The target is an anti-anti-sigma factor from Pseudonocardia.

Target sequence: MLTTAPQPVAAPEPDQLEVRLHSPTPEVVLMRVNGDLDVTTARALAARAGQQLLRAPHLVIDLTDVRFLGIRGLDTLRALHEQATATGTQVHLAAPHHAVRRPLRLSGLDQLLPTDSSAEMILARLATPHWPCSTTLPAR

Starting nanobody, numbered sequentially along the chain: EVQLVESGGGVVQPGGSLRLSCVASRIISSGNWMAWYRQTPGNQRDWLATILARGLIIYADSVKGRFTVSRDNAKNTVYLQMNSLRPEDTALYYCRDFWYGYWGQGTLVTVSS

Structure prediction before any mutation:
């Protein structure tokens, strides 16, 4: 009861990160983030995301409302990837904005954390395991 | 803030069909997701399906192919069409508002001869 998300997502204050947690399926935790990822807010993201790593096999971090992803944010996501690997959790990123996708690509982090343009696309991929184009596999 | 009312439950023979409705007192579209669950006595609620804001629907493996979810945003209603019903589908069926976590009171489905 006290841990529900009673407040709607609000516009971020400077130096604040708003996080909302949801369970769209039993196998996925969805973490919606609002605000920029700087040194202060990256620490809050790490703490909140780290708490989810043992709750489900998939953690989706929705960065749709994030307009800036700096080096501290990248370091945080990389550390989270390593923690998630240790617990058997896969972290996914929803990042529609170029200003967020480009740092992910340049750092190579998008090769470690599957990244899509929306949480809905990630959920679709997770819910309907499909063959990548190669899995309807010629070797069979 | 949001009231959810399920309806459409009843008694049906194996192999039969039912359509459940979930009516919300406020708009459930535009970034809000809805889900269907069911519960048998003595067990936890089982997730069945989630319908996303843009209409994508994710089904639990246990009901895929037999159950279909749809949404009518103009009526603030989500539907669960259940086909090829089996006795093990007997349960209290709930809908849930995703963003706020509200539950309806449930509608009973009994599948028996």
């Amino acid at each position: 009861m006290l841990t529900t998300a009673p407040q709607p997502v609000a516009a971020p204050e400077p130096d604040q990160l708003e996080v909302r947690l949801h369970s769209p399926t039993p196998e996925v935790v969805l973490m919606r983030v609002n605000g920029d990822l700087d040194v202060t807010t990256a620490r809050a993201l790490a703490a909140r995301a780290g708490q989810q790593l043992l709750r489900a096999p998939h953690l989706v971090i929705d960065l749709t409302d994030v307009r800036f992803l700096g080096i501290r944010g990248l370091d945080t996501l990389r550390a989270l990837h390593e923690q998630a690997t240790a617990t058997g959790t896969q972290v996914h990123l929803a990042a529609p904005h170029h200003a967020v996708r480009r740092p992910l690509r340049l750092s190579g982090l998008d090769q470690l954390l599957p990244t899509d343009s929306s949480a809905e696309m990630i959920l679709a991929r997770l819910a309907t395991p499909h063959w990548p184009c190669s899995t309807t596999l010629p070797a069979r | 803030e949001v009231q959810l009312v399920e309806s459409g439950g009843g008694v049906v023979q194996p192999g039969g069909s039912l359509r459940l409705s979930c009516v919300a007192s406020r708009i459930i579209s535009s970034g809000n997701w809805m889900a269907w669950y069911r519960q048998t006595p003595g067990n936890q609620r089982d997730w069945l399906a989630t319908i996303l804001a843009r209409g994508l629907i994710i089904y639990a493996d246990s009901v895929k192919g037999r159950f279909t979810v749809s949404r009518d945003n103009a009526k603030n209603t989500v539907y669960l069409q259940m086909n090829s019903l089996r006795p093990e589908d007997t349960a209290l069926y709930y809908c849930r508002d995703f963003w706020y976590g509200y539950w309806g009171q449930g509608t009973l489905v009994t599948v028996s001869s």

Every structure and binding outcome described here is computed rather than measured.

## Step 1: Ile58 to Val

The starting nanobody is the first reference, and the change is Ile58 to Val in its CDR2 loop. The isoleucine rests against the target's Thr25, Leu123 and Ala127.

Predicted affinity is lower, so Ile58 stays. The variant cannot be placed on the target with confidence. Valine is one carbon shorter and may fail to span the gap between the target's loop and helix.

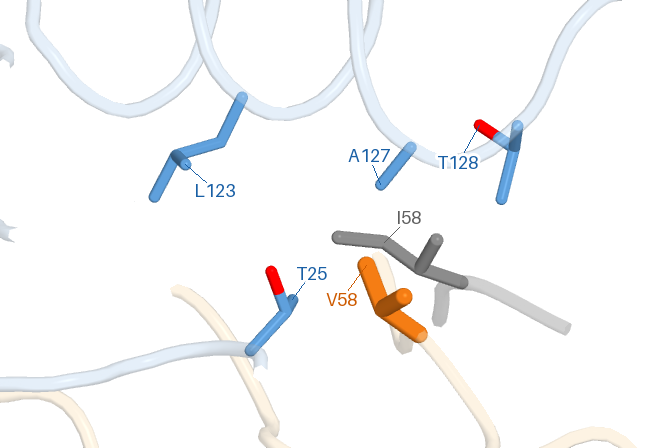
Ile58 to Val, with the old side chain in gray, the new one in orange, and target residues Thr25, Leu123, Ala127 and Thr128 in blue. Here and below, any dashes link polar atoms that lie close in one sampled model; a bond that most other predictions lack is treated as absent in the text.

## Step 2: Leu56 to Tyr and Ile58 to Leu

This step pairs Leu56 to Tyr with Ile58 to Leu, both in CDR2. Leu56 touches the target's Ala124, beside the patch that Ile58 covers.

Computed binding is about the same, and neither change is kept. Leu58 retains the isoleucine's partners, while Tyr56 reaches target Glu120 as well as Ala124. The binder shifts, bringing its Trp99 against target Leu30. The added contacts bring no evident gain, though the two changes could be offsetting each other.

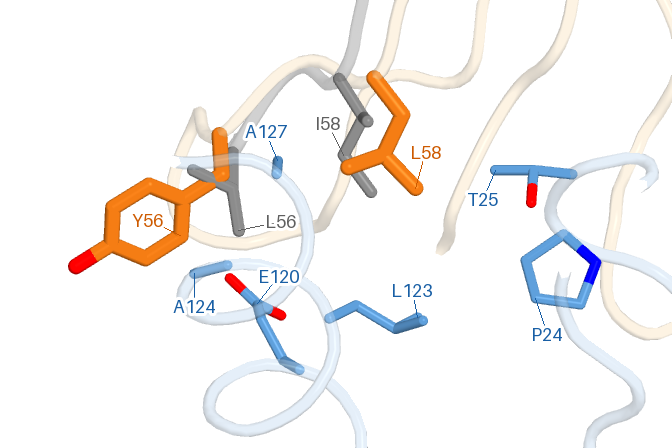
Leu56 to Tyr and Ile58 to Leu, near target residues including Thr25, Glu120, Leu123, Ala124 and Ala127.

## Step 3: Leu52 to Tyr

Leu52 to Tyr alters a CDR2 residue that lies against Glu120 and Leu123 on the target's helix.

The change is predicted to weaken binding and is dropped. No reliable bound arrangement emerges. A rigid aromatic ring may be too bulky for the space that leucine fills.

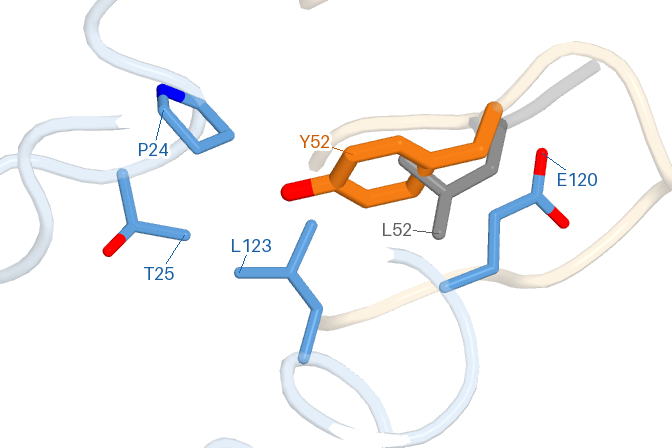
Leu52 to Tyr, with target residues Pro24, Thr25, Glu120 and Leu123.

## Step 4: Leu56 to Ala and Phe98 to Arg

Leu56 to Ala in CDR2 comes together with Phe98 to Arg in CDR3. The leucine contacts the target's Ala124, and the phenylalanine lies along its His22, Ser23 and Pro24.

Computed binding goes down, leaving the reference as it is. The complex is too uncertain for contacts to be read. Alanine offers less hydrophobic surface, and arginine brings a charge to a largely uncharged patch, so either or both could be responsible.

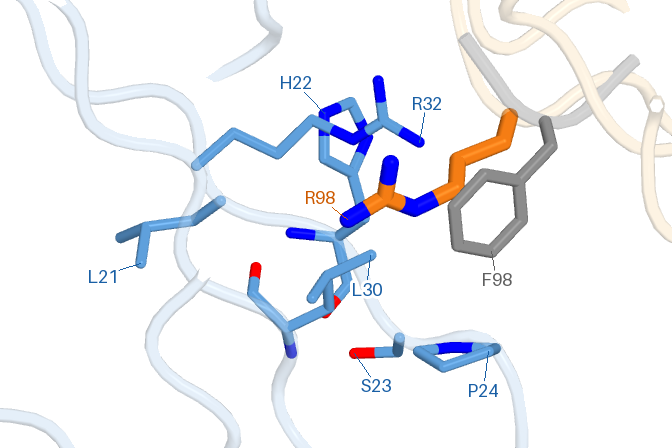
Phe98 to Arg, among target residues including His22, Ser23, Pro24 and Arg32.

## Step 5: Phe98 to Tyr

Phe98 to Tyr adds a hydroxyl to the CDR3 ring that covers target His22, Ser23 and Pro24.

The variant has lower predicted affinity and is set aside. Its position on the target is unresolved. The hydroxyl may crowd the site, or lose contact with water without finding a hydrogen-bond partner.

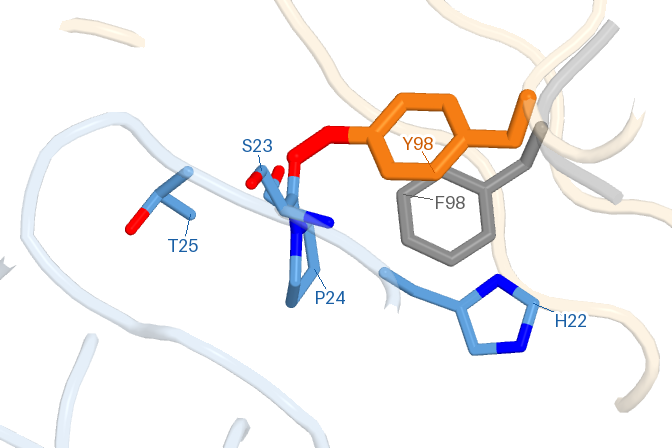
Phe98 to Tyr, beside target residues His22, Ser23, Pro24 and Thr25.

## Step 6: Phe98 to Ile

Phe98 to Ile replaces the same ring, on the target's His22 to Pro24 stretch, with a smaller, branched aliphatic side chain.

Computed binding goes up sharply, and this design becomes the reference. Ile98 keeps contact with target Pro24, and its backbone forms a hydrogen bond to target His22. The binder repositions, and its Trp99 now meets target Leu30. Removing the ring plausibly lets the CDR3 backbone approach the target's strand while isoleucine's particular shape still fits against the proline.

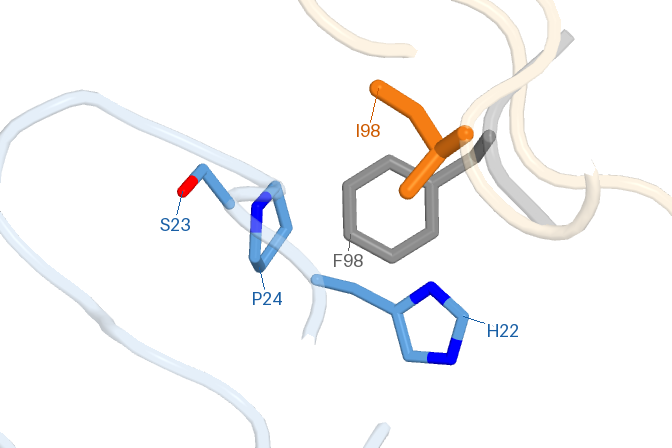
Phe98 to Ile, with target residues His22, Ser23 and Pro24.

## Step 7: Ile57 to Thr

The change is Ile57 to Thr in CDR2. In the new reference, Ile57 makes a backbone hydrogen bond to the target's His130.

Predicted affinity is essentially unchanged, and Ile57 is retained. The binder moves, and Thr57 has no consistent partner on the target. This suggests that neither the isoleucine side chain nor that hydrogen bond contributes much.

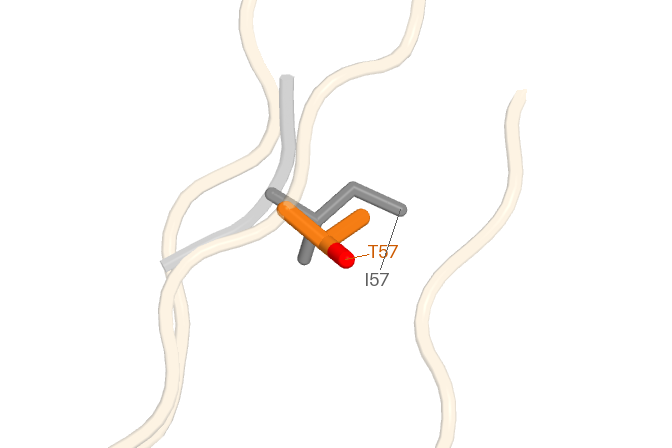
Ile57 to Thr, with no target residue near enough to be shown.

## Step 8: Leu56 to Gly

Leu56 to Gly removes the CDR2 side chain that leans on target Ala124.

Predicted affinity is much lower, so the leucine stays. Gly56 makes no lasting contact, and the binder sits differently. The likely costs are lost hydrophobic cover on the helix and a more flexible loop, which this step cannot tell apart.

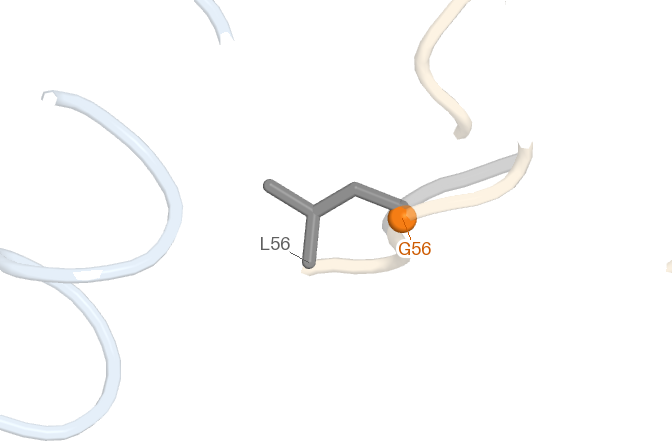
Leu56 to Gly, in a view that includes no target residues.

## Step 9: Leu52 to Arg

Leu52 to Arg puts a long, positively charged side chain in CDR2 where leucine contacts target Glu120 and Leu123.

This is predicted to weaken binding greatly and is not carried forward. No trustworthy complex results. Although a salt bridge to the glutamate looks possible on paper, the position probably needs compact nonpolar contact with the target's Leu123 and the carbon atoms of its Glu120.

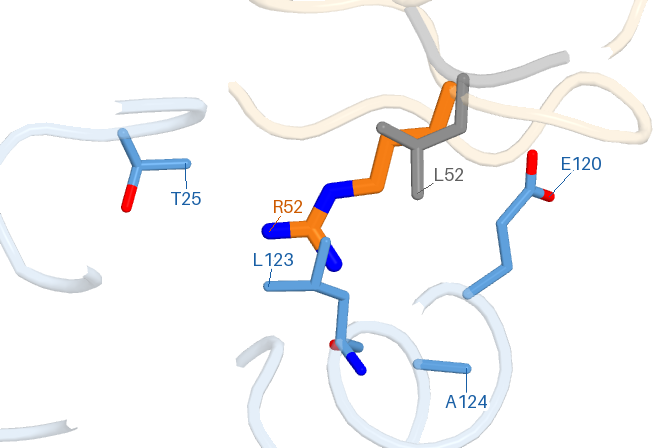
Leu52 to Arg, with target residues Thr25, Glu120, Leu123 and Ala124.

## Step 10: Ala53 to Pro

Ala53 to Pro affects a CDR2 residue whose backbone is hydrogen-bonded to the target's Glu120.

Computed binding goes down steeply, and Ala53 remains. Pro53 only grazes the glutamate. In the altered arrangement, binder Trp33 loses its hydrogen bond to target Glu120 and its contact with both Glu120 and Leu123, and gains contact with target His22. Binder Leu56 picks up contact and a backbone hydrogen bond with Glu120, apparently without compensating. Proline has no backbone NH to donate, so it probably disrupts the way this loop holds the carboxylate.

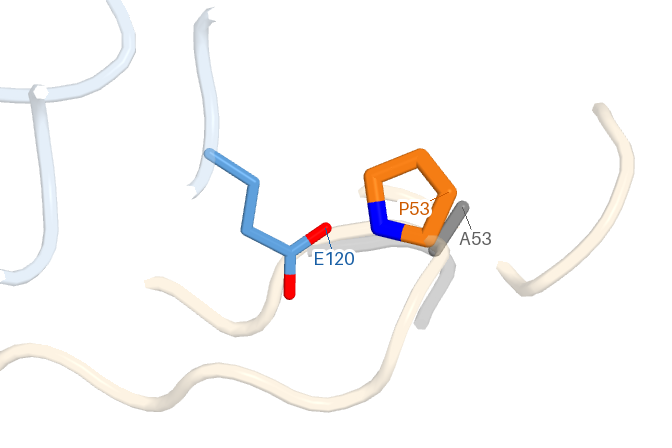
Ala53 to Pro, next to target Glu120.

## Step 11: Leu52 to Asn

Leu52 to Asn exchanges the CDR2 leucine on target Glu120 and Leu123 for a polar residue of similar size.

Predicted affinity is far lower, and the reference stands. The variant finds no dependable placement. Since asparagine adds no bulk, its polarity is the likelier problem. Taken with tyrosine and arginine, it points to a need for both moderate size and hydrophobic character here.

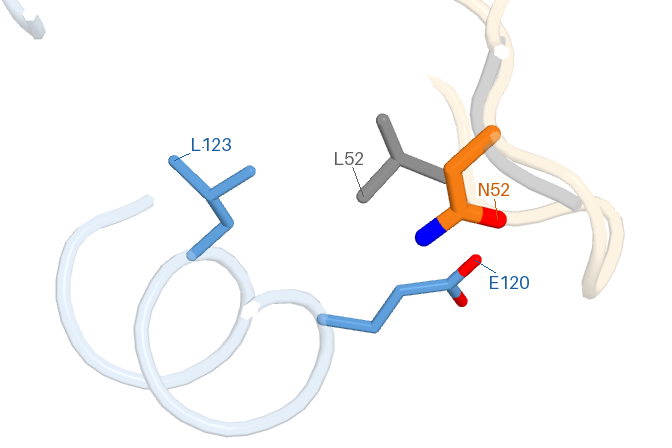
Leu52 to Asn, with target residues Glu120 and Leu123.

## Step 12: Gly55 to Phe

Gly55 to Phe adds a large ring at a CDR2 position that has no regular contact with the target.

Computed binding holds about level, and the glycine is kept. Phe55 also finds no steady partner. As the binder shifts, its Ala53 and Arg54 lose their backbone hydrogen bonds to target Glu120, and Arg54 no longer rests against that residue. The contacts do not explain why these losses cost so little.

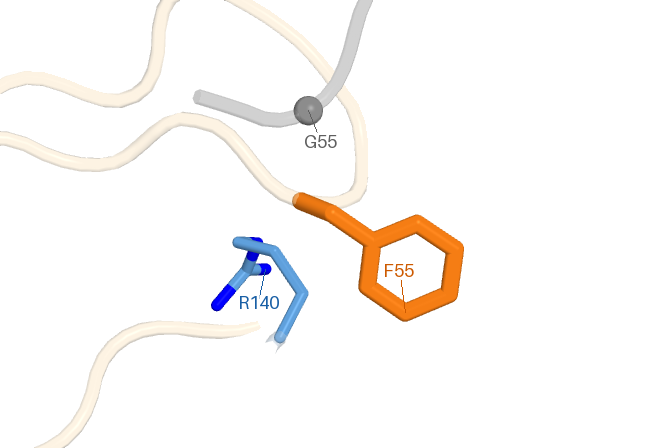
Gly55 to Phe, with target Arg140.

## Step 13: Trp99 to Phe

Trp99 to Phe shrinks the CDR3 aromatic that lies over His22, Leu30 and Arg32 on the target's strands.

The change is predicted to strengthen binding, so Phe99 joins Ile98 in the reference. With the binder repositioned, Phe99 still touches target His22 and Arg32, gives up Leu30, and forms a backbone hydrogen bond to His22. The smaller ring may let CDR3 settle more comfortably against the strands.

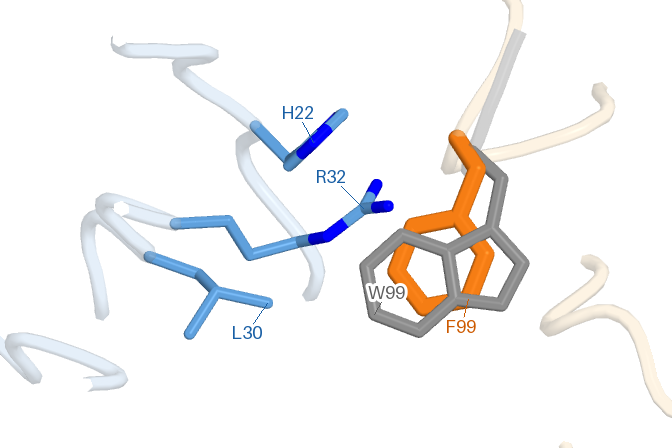
Trp99 to Phe, with target residues His22, Leu30 and Arg32.

## Step 14: Thr50 to Tyr and Phe99 to Met

This step combines Thr50 to Tyr in CDR2 with Phe99 to Met in CDR3. Thr50 donates a hydrogen bond to the backbone of target Pro24, while Phe99 engages target His22 and Arg32.

Computed binding goes down by a wide margin, and both changes are discarded. The bound structure is uncertain. Tyrosine is probably too long to reproduce threonine's hydrogen bond, and methionine lacks a flat aromatic face, but the loss cannot be assigned to either alone.

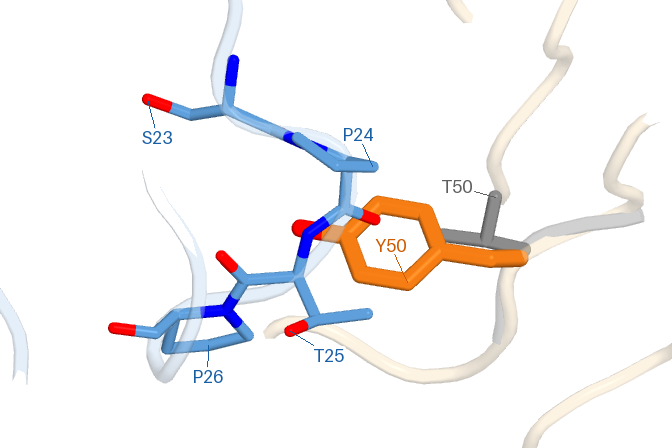
Thr50 to Tyr, beside target residues Ser23, Pro24, Thr25 and Pro26.

## Step 15: Arg54 to Ser and Leu56 to Ile

The changes are Arg54 to Ser and Leu56 to Ile, both in CDR2. Arg54 lies against target Glu120 and hydrogen-bonds to it through the backbone, while Leu56 touches target Ala124.

Predicted affinity is higher, and both changes enter the reference. The binder shifts, with Ser54 keeping the backbone bond to the glutamate and adding one from its side chain. Ile56 maintains the contact with target Ala124. A short hydroxyl side chain is well suited to holding a carboxylate close to the loop, and isoleucine may stiffen the backbone, but this step does not separate their effects.

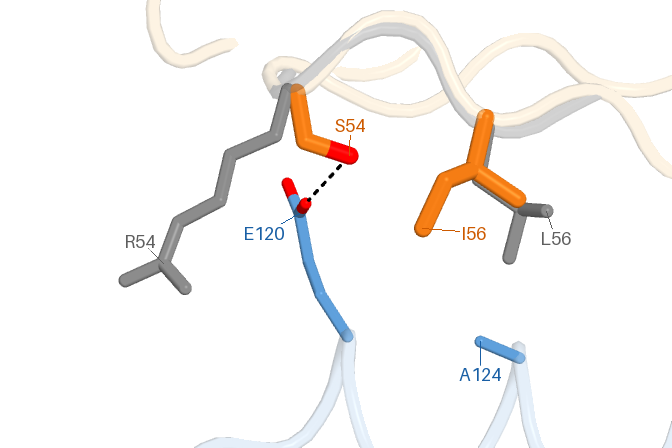
Arg54 to Ser and Leu56 to Ile, with target residues Glu120 and Ala124.

## Step 16: Tyr100 to Phe

Tyr100 to Phe removes a hydroxyl from a CDR3 residue with no persistent target contact.

There is no appreciable difference in predicted affinity, so Tyr100 stays. Phe100 is likewise unengaged, as expected for a position outside the core of the interface.

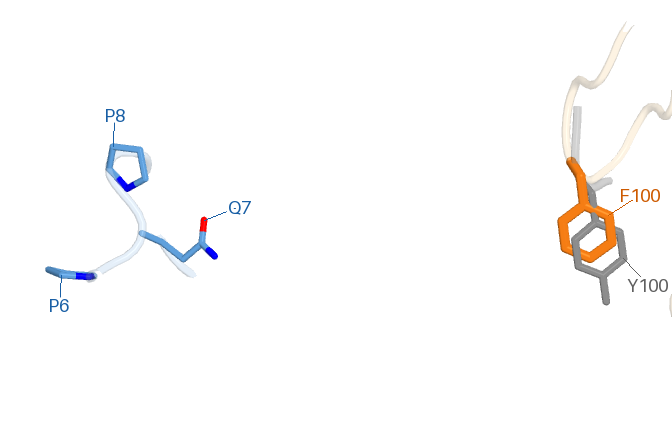
Tyr100 to Phe, with target residues Pro6, Gln7 and Pro8.

## Step 17: Ile98 to Leu

Ile98 to Leu moves a branch point in CDR3 without altering side-chain size. The isoleucine touches target Pro24 and makes a backbone hydrogen bond to target His22.

The swap is predicted to weaken binding severely, and Ile98 is retained. In the shifted complex, Leu98 preserves the hydrogen bond but loses contact with the proline. That bond alone therefore seems insufficient, and isoleucine's branch next to the backbone is probably what provides the fit.

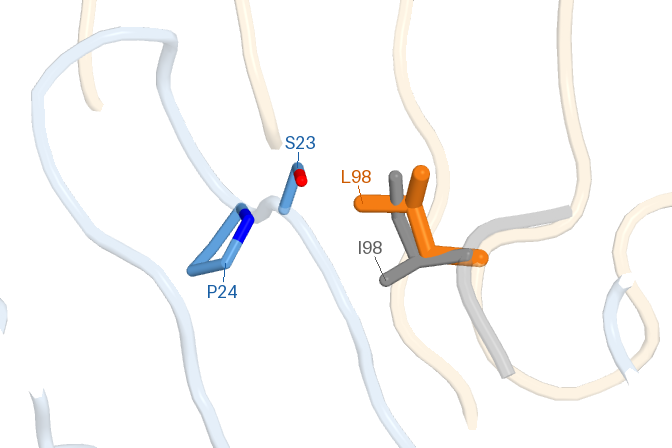
Ile98 to Leu, with target residues Ser23 and Pro24.

## The resulting design

The best design overall is the reference from step 15, which carries Arg54 to Ser, Leu56 to Ile, Phe98 to Ile and Trp99 to Phe. Its predicted affinity is far higher than that of the starting nanobody, and its interface is modelled with confidence.

Final sequence: EVQLVESGGGVVQPGGSLRLSCVASRIISSGNWMAWYRQTPGNQRDWLATILASGIIIYADSVKGRFTVSRDNAKNTVYLQMNSLRPEDTALYYCRDIFYGYWGQGTLVTVSS

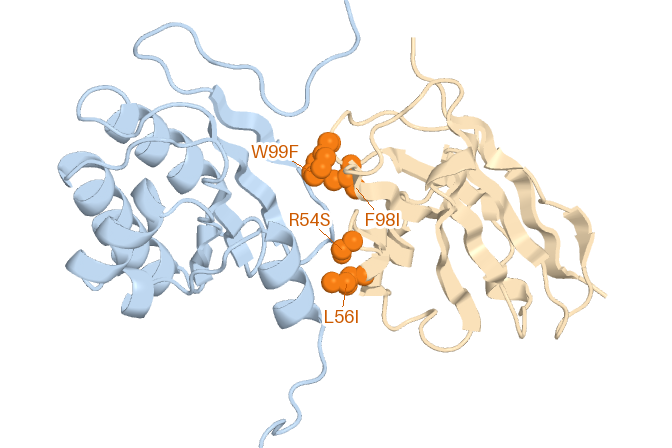
The whole final complex, with the target in pale blue, the binder in pale orange, and side chains that differ from the start as orange spheres.

## What the predictions favor

The predictions favor a binder that covers both the target's His22 to Pro26 stretch and its Ala119 to Ala127 helix. On the first, the clearest preference is for isoleucine at binder position 98, touching target Pro24 with its side chain and bonding to His22 through its backbone. Phenylalanine is preferred over tryptophan at position 99, against target His22 and Arg32, although its backbone hydrogen bond does not persist in the final model. The binder's small Thr50 bonds to the backbone of target Pro24. Its framework Trp47 covers target Thr25 and Pro26, and its CDR1 Trp33 bridges target Pro24, Leu30 and the helix. Neither tryptophan is varied, so their importance is inferred from contacts alone.

Along the helix, the models favor aliphatic side chains at binder positions 52, 56 and 58, here leucine, isoleucine and isoleucine. Target Glu120 is held by neutral hydrogen-bond donors from the binder: Trp33, the backbones of Ala53 and Ser54, and the Ser54 hydroxyl. No positive partner appears necessary.

In the binder, the predictions argue against polar, charged or bulky residues at position 52, proline at 53, glycine at 56, valine at 58, and aromatics or even leucine at 98. Ala56 with Arg98, and Tyr50 with Met99, are disfavored as pairs. The changes tried at positions 55, 57 and 100 leave computed binding about where it is, making these the likeliest places to tolerate variation.